Interviewer: A glutamate on a short helix marks this acidic site on a Rieske 2Fe-2S domain-containing protein from Streptomyces. The binder is a nanobody, numbered sequentially along its chain.

Target: MSDDLRWVAVLADEELLEGELLDVETDGRRVMLVRLIDGPVKAFQANCPHQGSLLADGEWDMEENILICPSHLWEFDLTNGRGINPSNCRLREYPVRLNGRHLDVALPDETGMTSR

Starting nanobody: QVQLVESGGGVVQPGRSLRLSCAASGSTSGISTMGWYRQAPGKQRELVASIRIGSGSTNYADSVKGRFTISRDNSKNTMYLQMNSLKPEDTAVYYCYAMQRTYKGRRKSKIKIYWGQGTQVTVSS

Structure prediction before any mutation:
Amino acid sequence: MSDDLRWVAVLADEELLEGELLDVETDGRRVMLVRLIDGPVKAFQANCPHQGSLLADGEWDMEENILICPSHLWEFDLTNGRGINPSNCRLREYPVRLNGRHLDVALPDETGMTSR
Amino acid sequence: QVQLVESGGGVVQPGRSLRLSCAASGSTSGISTMGWYRQAPGKQRELVASIRIGSGSTNYADSVKGRFTISRDNSKNTMYLQMNSLKPEDTAVYYCYAMQRTYKGRRKSKIKIYWGQGTQVTVSS
């Protein structure tokens, strides 16, 4: 499935601050972007796998790098997307690259087919 | 909602100049960056130039540095791309974009990126 990903321009590198949760909407695609404290930029699916709440509306425990979903308090490790509670789930992570001074994210072509 | 209207594309000979314009209208509060991407046939979109609305700080792709200049007129909410010394490899659809940022507090933001319809630039003899 990684072979179906296409690079999508998202935002300038300097626009993503350390410790910030971003809910990004572009070209009908939606992605959560974060810059970990003293760490890399990560891109994850925007919606909680449980019932689709926006993860960027959740709470980030920066000491442990745990993201807590706002609806049912599912917990995810922001370093790798793995579920912590419950542990049998995982956020989809998308590749990120620096294209000049801009961040691109590799997103699926057809996942947002209903996007306009 | 933000609407972006592009103009200024066309067919020109190598070495000539074009000036692209992008006018933003609608709910433009919170636009922090505007710029241009381009897409040649069979290639992915690539950044051409961007400008930060507050600081005026600019960013350019290496392939256009020294030839292209991005600027804007705050009074008209319009951005311009002056493209000098055009080359055949500059042939592409040029897209204006705007990044609208809404702060939600506690280091949370919503970002919505708007794209124009694109304007064709063709550089050929």

How do they meet?

Designer: The structures are computed, so every binding effect here is a prediction rather than a measurement. That glutamate, target E15, meets binder T33, R52, M99 and R101. The nanobody's CDR3 loop pairs backbone to backbone with the target strand from L21 to E25, and its framework lies against neighboring strands.

Interviewer: Does K110S impair binding to the target?

Designer: No, predicted binding is left intact. This CDR3 lysine forms a salt bridge with target E25 but sits near the like charge of target R30. Serine gives up both and hydrogen-bonds to target D23, perhaps an even trade. The starting design remains the parent sequence, on which the next variant is built.

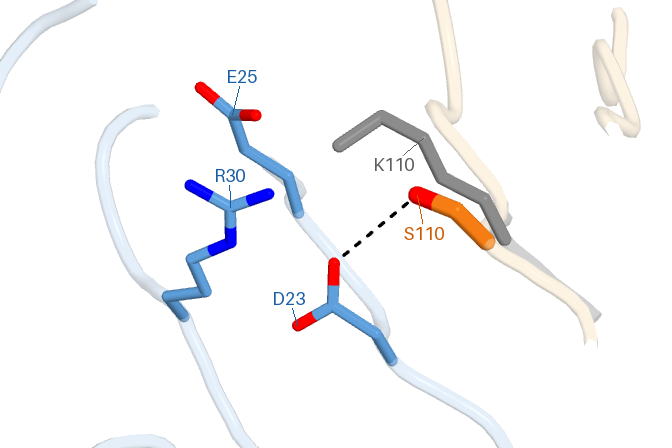
K110S is shown with the old side chain gray, the new one orange, and target D23, E25 and R30 blue. Only one of the repeated predictions is pictured each time, with dashes for its possible hydrogen bonds; only those that persist from model to model count as bonds in the text.

Interviewer: Up, down, or flat: how does S109N+I111V affect binding?

Designer: Down, in the prediction. Binder N109 trades serine's hydrogen bond to target E20 for bonds to the target backbone at L21 and A56. The shorter V111 still rests on target L22 but no longer reaches V24, and binder R107 loses its pairing with target L21. The strands may fit less snugly, though neither swap can be blamed alone.

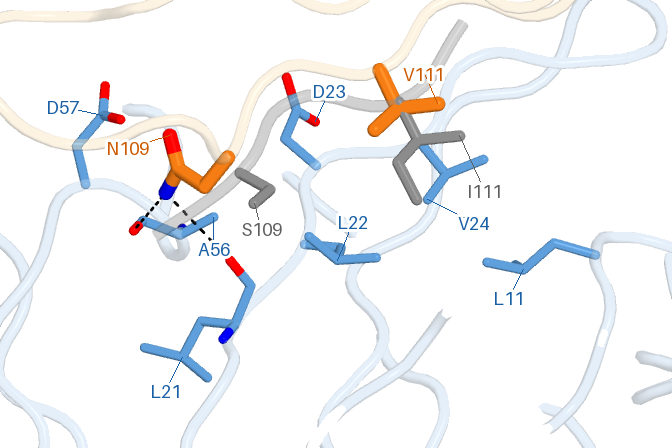
S109N+I111V is shown with target L21, L22, D23, V24 and A56.

Interviewer: Would M99N hurt how the nanobody sticks?

Designer: No, no real effect is expected. In CDR3, M99 lies against target L11 and E15, which asparagine only grazes. Binder I111 picks up contact with L11, which may compensate. The parent sequence stays.

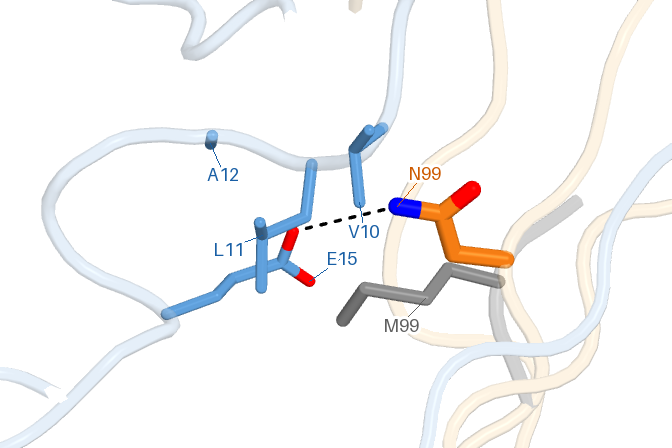
M99N is shown with target V10, L11, A12 and E15.

Interviewer: After I113L, does it attach better than before?

Designer: No, it is modelled about as before, so isoleucine stays. Either side chain at this CDR3 position contacts target V10 and T26, and the backbone still pairs with target E25. The spot seems to accept similar hydrophobic bulk with different branching.

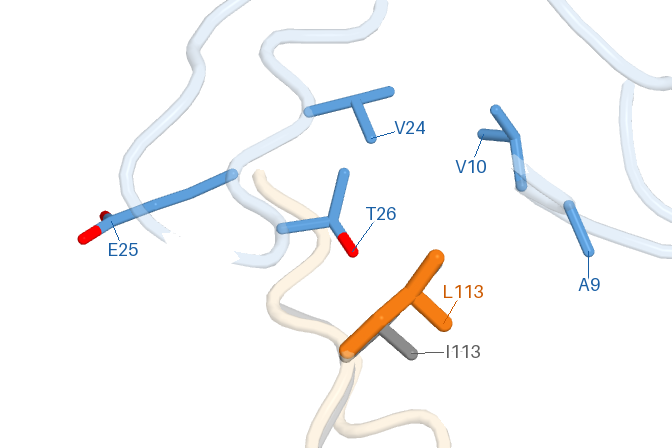
I113L is shown with target V10, V24, E25 and T26.

Interviewer: Does R107G+K108Q impair binding?

Designer: No, it improves predicted binding and becomes the parent sequence. Binder R107 hydrogen-bonds to the target backbone at E18 and L21, whereas glycine makes hardly any contact. Q108 gives up lysine's salt bridge with target E59, bonding instead to the backbone of target W60 and leaning on M62. The pose shifts, and binder K104 exchanges its salt bridge with target D57 for bonds to the backbone of A56 and G58. Glycine's flexibility may let CDR3 resettle, but the credit belongs to the pair.

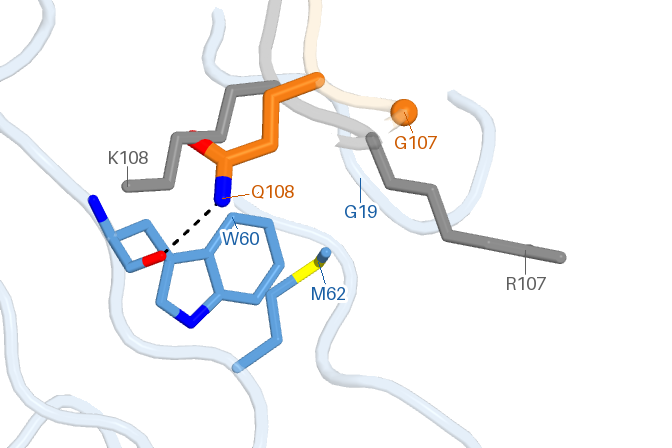
R107G+K108Q is shown with target G19, W60 and M62, the old binder laid onto the new pose.

Interviewer: Is binding up, down, or flat with M99L?

Designer: Down, as computed. Leucine keeps methionine's contact with target E15 but loses L11. Binder K104 also loses its new backbone bonds, and Q108 leaves target M62. The cost may come from those wider CDR3 changes, despite some added framework contact.

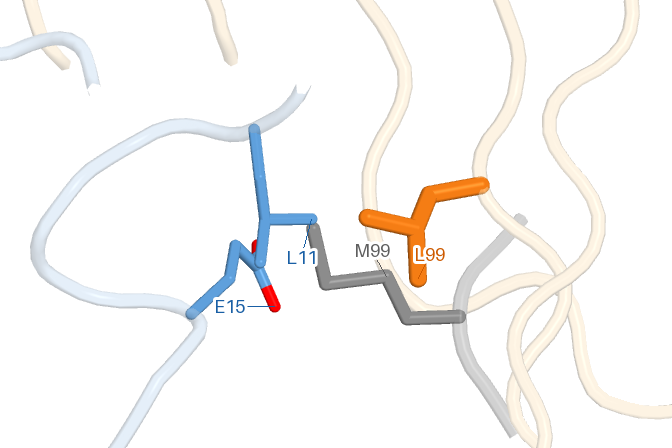
M99L is shown with target L11 and E15.

Interviewer: Would T33H+M99Y hurt binding?

Designer: Yes, it's predicted to hurt badly. Binder T33, in CDR1, hydrogen-bonds to target E15, and M99 rests against the same residue. Bulky rings at both positions might crowd it, but this variant cannot be placed reliably on the target, so no contacts confirm that or separate the swaps.

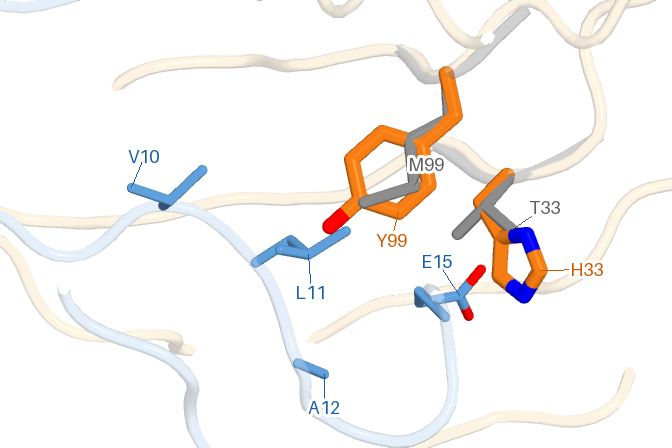
T33H+M99Y is laid onto the earlier pose beside target V10, L11, A12 and E15.

Interviewer: Could you say whether R52E makes it attach better?

Designer: No, it is predicted to attach far less well. R52, in CDR2, forms a salt bridge with target E15, while glutamate finds no stable partner. Binder R101 loses its own bridge to E15 too. A negative charge probably suits this acidic helix poorly.

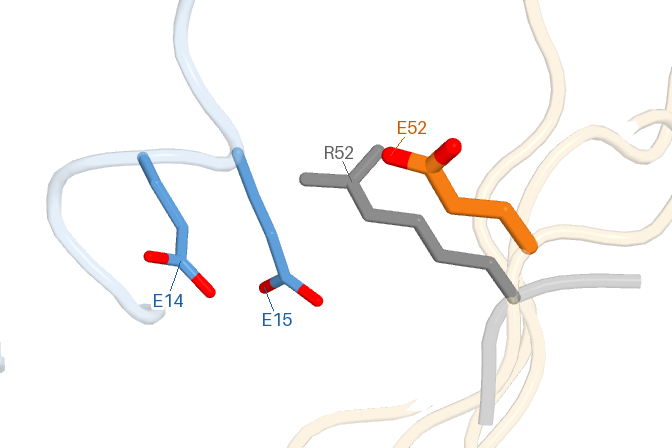
R52E is shown with target E14 and E15.

Interviewer: Does R52N+I113V impair binding?

Designer: Yes, predicted binding is impaired. Neutral N52 makes no lasting contact, and the salt bridges from binder R52 and R101 to target E15 again disappear. V113 keeps target V24 and pairs with the backbone of D23, but loses L22. The result fits a need for positive charge at binder position 52, although the smaller valine may contribute.

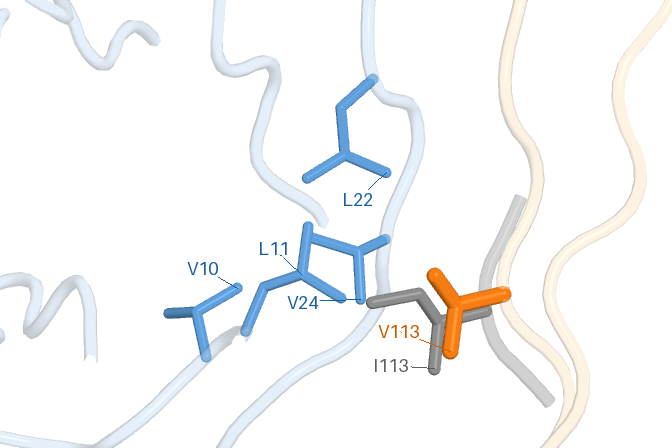
I113V is shown with target V10, L11, L22 and V24.

Interviewer: Up, down, or flat for T33L+K112S?

Designer: Flat, by prediction, so neither swap is kept. L33 still touches target E15 but cannot make threonine's hydrogen bond. In CDR3, S112 removes a positive charge near target R30 and only brushes D23. A loss and a gain could be cancelling, or both swaps could matter little.

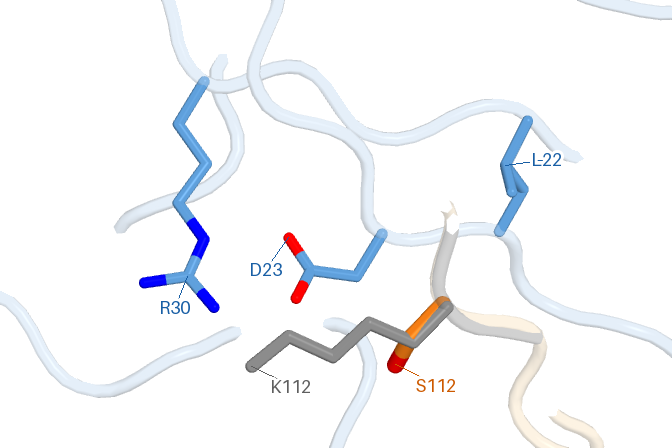
K112S is shown with target L22, D23 and R30.

Interviewer: Would K112T hurt how it sticks?

Designer: No, it's actually predicted to help, and it joins the parent sequence. Threonine scarcely meets target D23, and nothing is gained elsewhere, so relief of lysine's repulsion from target R30 is a plausible reason. Serine removes that charge too, so either T33L masks its benefit or threonine adds something, perhaps its preference for an extended backbone.

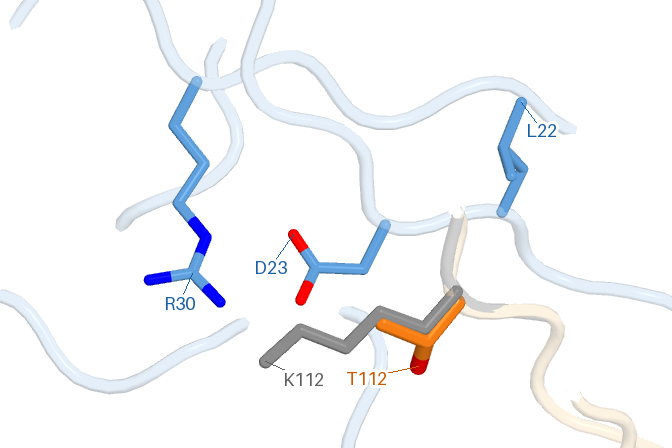
K112T is shown with target L22, D23 and R30.

Interviewer: On this parent sequence, does M99L make it attach better?

Designer: No, predicted binding is about as before, and methionine stays. Leucine again keeps target E15 and loses L11. This time binder K104 and Q108 hold their contacts, and I113 gains target V10, which may explain why the same swap is now tolerated.

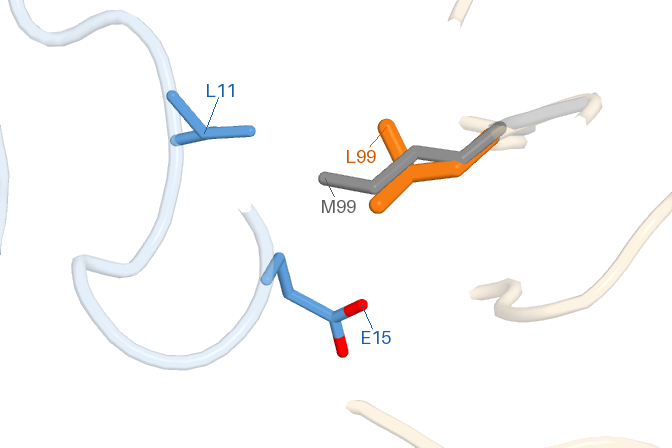
M99L is shown beside target L11 and E15.

Interviewer: Does S109A+K110R impair binding?

Designer: Yes, severely, in the prediction. The pose shifts, and the backbone pairing of binder residue 109 moves from target G19 and L21 to L21 and D23. R110 keeps lysine's salt bridge with target D57 and adds D23, but approaches the positive R30. Framework R45 also loses its hydrogen bonds to target A9 and T26. The added bridge apparently cannot pay for the rearrangement, whichever swap drives it.

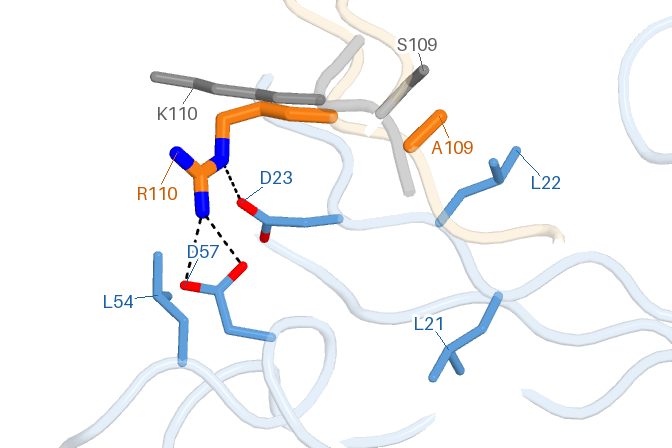
S109A+K110R is shown with target L21, D23 and D57, the old binder laid onto the new pose.

Interviewer: Does T33F send binding up, down, or leave it flat?

Designer: Far down, as modelled. Phenylalanine touches target E15 without threonine's hydrogen bond, and framework R45 and W115 lose hydrogen bonds to the target as well. Leucine also lacks the E15 bond yet is tolerated alongside K112S, so the ring's bulk may be the larger problem.

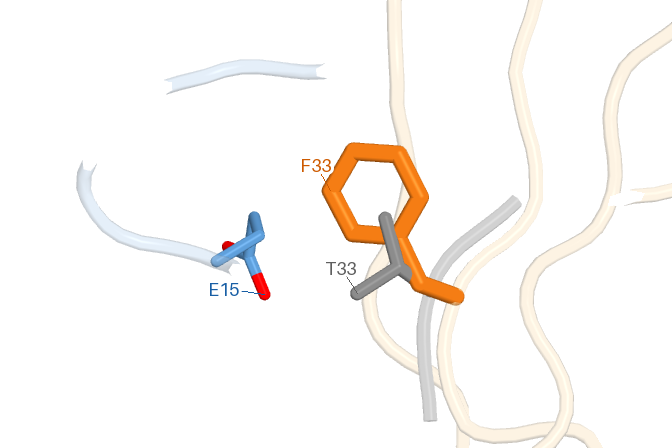
T33F is shown with target E15.

Interviewer: Would Q108I hurt binding?

Designer: Yes, it's expected to hurt. Isoleucine nestles against target L21, A56, E59 and W60, but cannot make glutamine's hydrogen bond to the W60 backbone. The pose shifts, and binder R45 and K104 lose hydrogen bonds. Hydrophobic contact seems a poor substitute for a polar link that may position the loop.

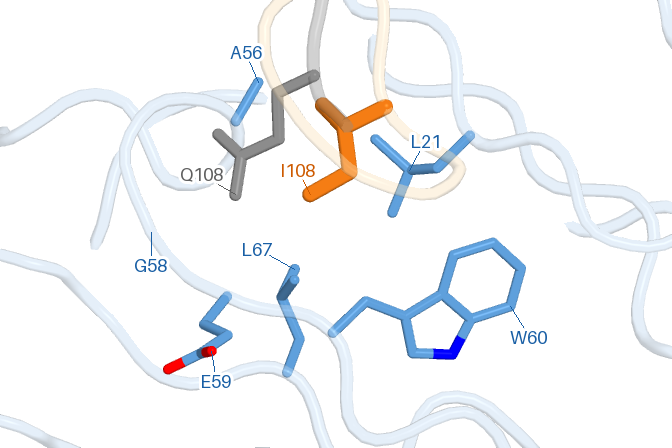
Q108I is shown with target L21, A56, E59 and W60, the old binder laid onto the new pose.

Interviewer: Which design comes out best overall?

Designer: The one carrying R107G+K108Q+K112T. It is predicted to bind far better than the start, with moderate confidence in its modelled interface.

Final nanobody: QVQLVESGGGVVQPGRSLRLSCAASGSTSGISTMGWYRQAPGKQRELVASIRIGSGSTNYADSVKGRFTISRDNSKNTMYLQMNSLKPEDTAVYYCYAMQRTYKGRGQSKITIYWGQGTQVTVSS

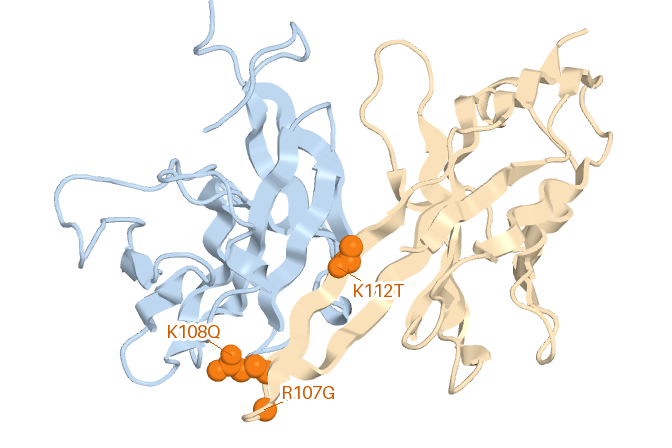
The final complex is shown with the target pale blue, the binder pale orange and the side chains changed by R107G+K108Q+K112T as orange spheres.

Interviewer: What does this target want from a binder?

Designer: Around target E15, the predictions favor positive binder side chains, R52 and R101, with a small polar T33. Binder position 99 is less strict: asparagine and leucine are each tolerated in one setting, though neither beats methionine.

Along the target strand, they favor backbone pairing through binder S109, I111 and I113, with the isoleucines covering target L22 and V24. Binder G107 with Q108 suits the pose that reaches target W60, K110 supplies a positive partner for target D57, and neutral T112 suits the neighborhood of target R30. Framework Y37, Q44, R45 and W115 add hydrogen bonds.

They disfavor an acid at binder position 52, phenylalanine at 33 and isoleucine at 108, as well as the pairs T33H+M99Y, R52N+I113V, S109N+I111V and S109A+K110R. Even on this acidic surface, the predictions favor positive charge only in particular places, above all facing target E15.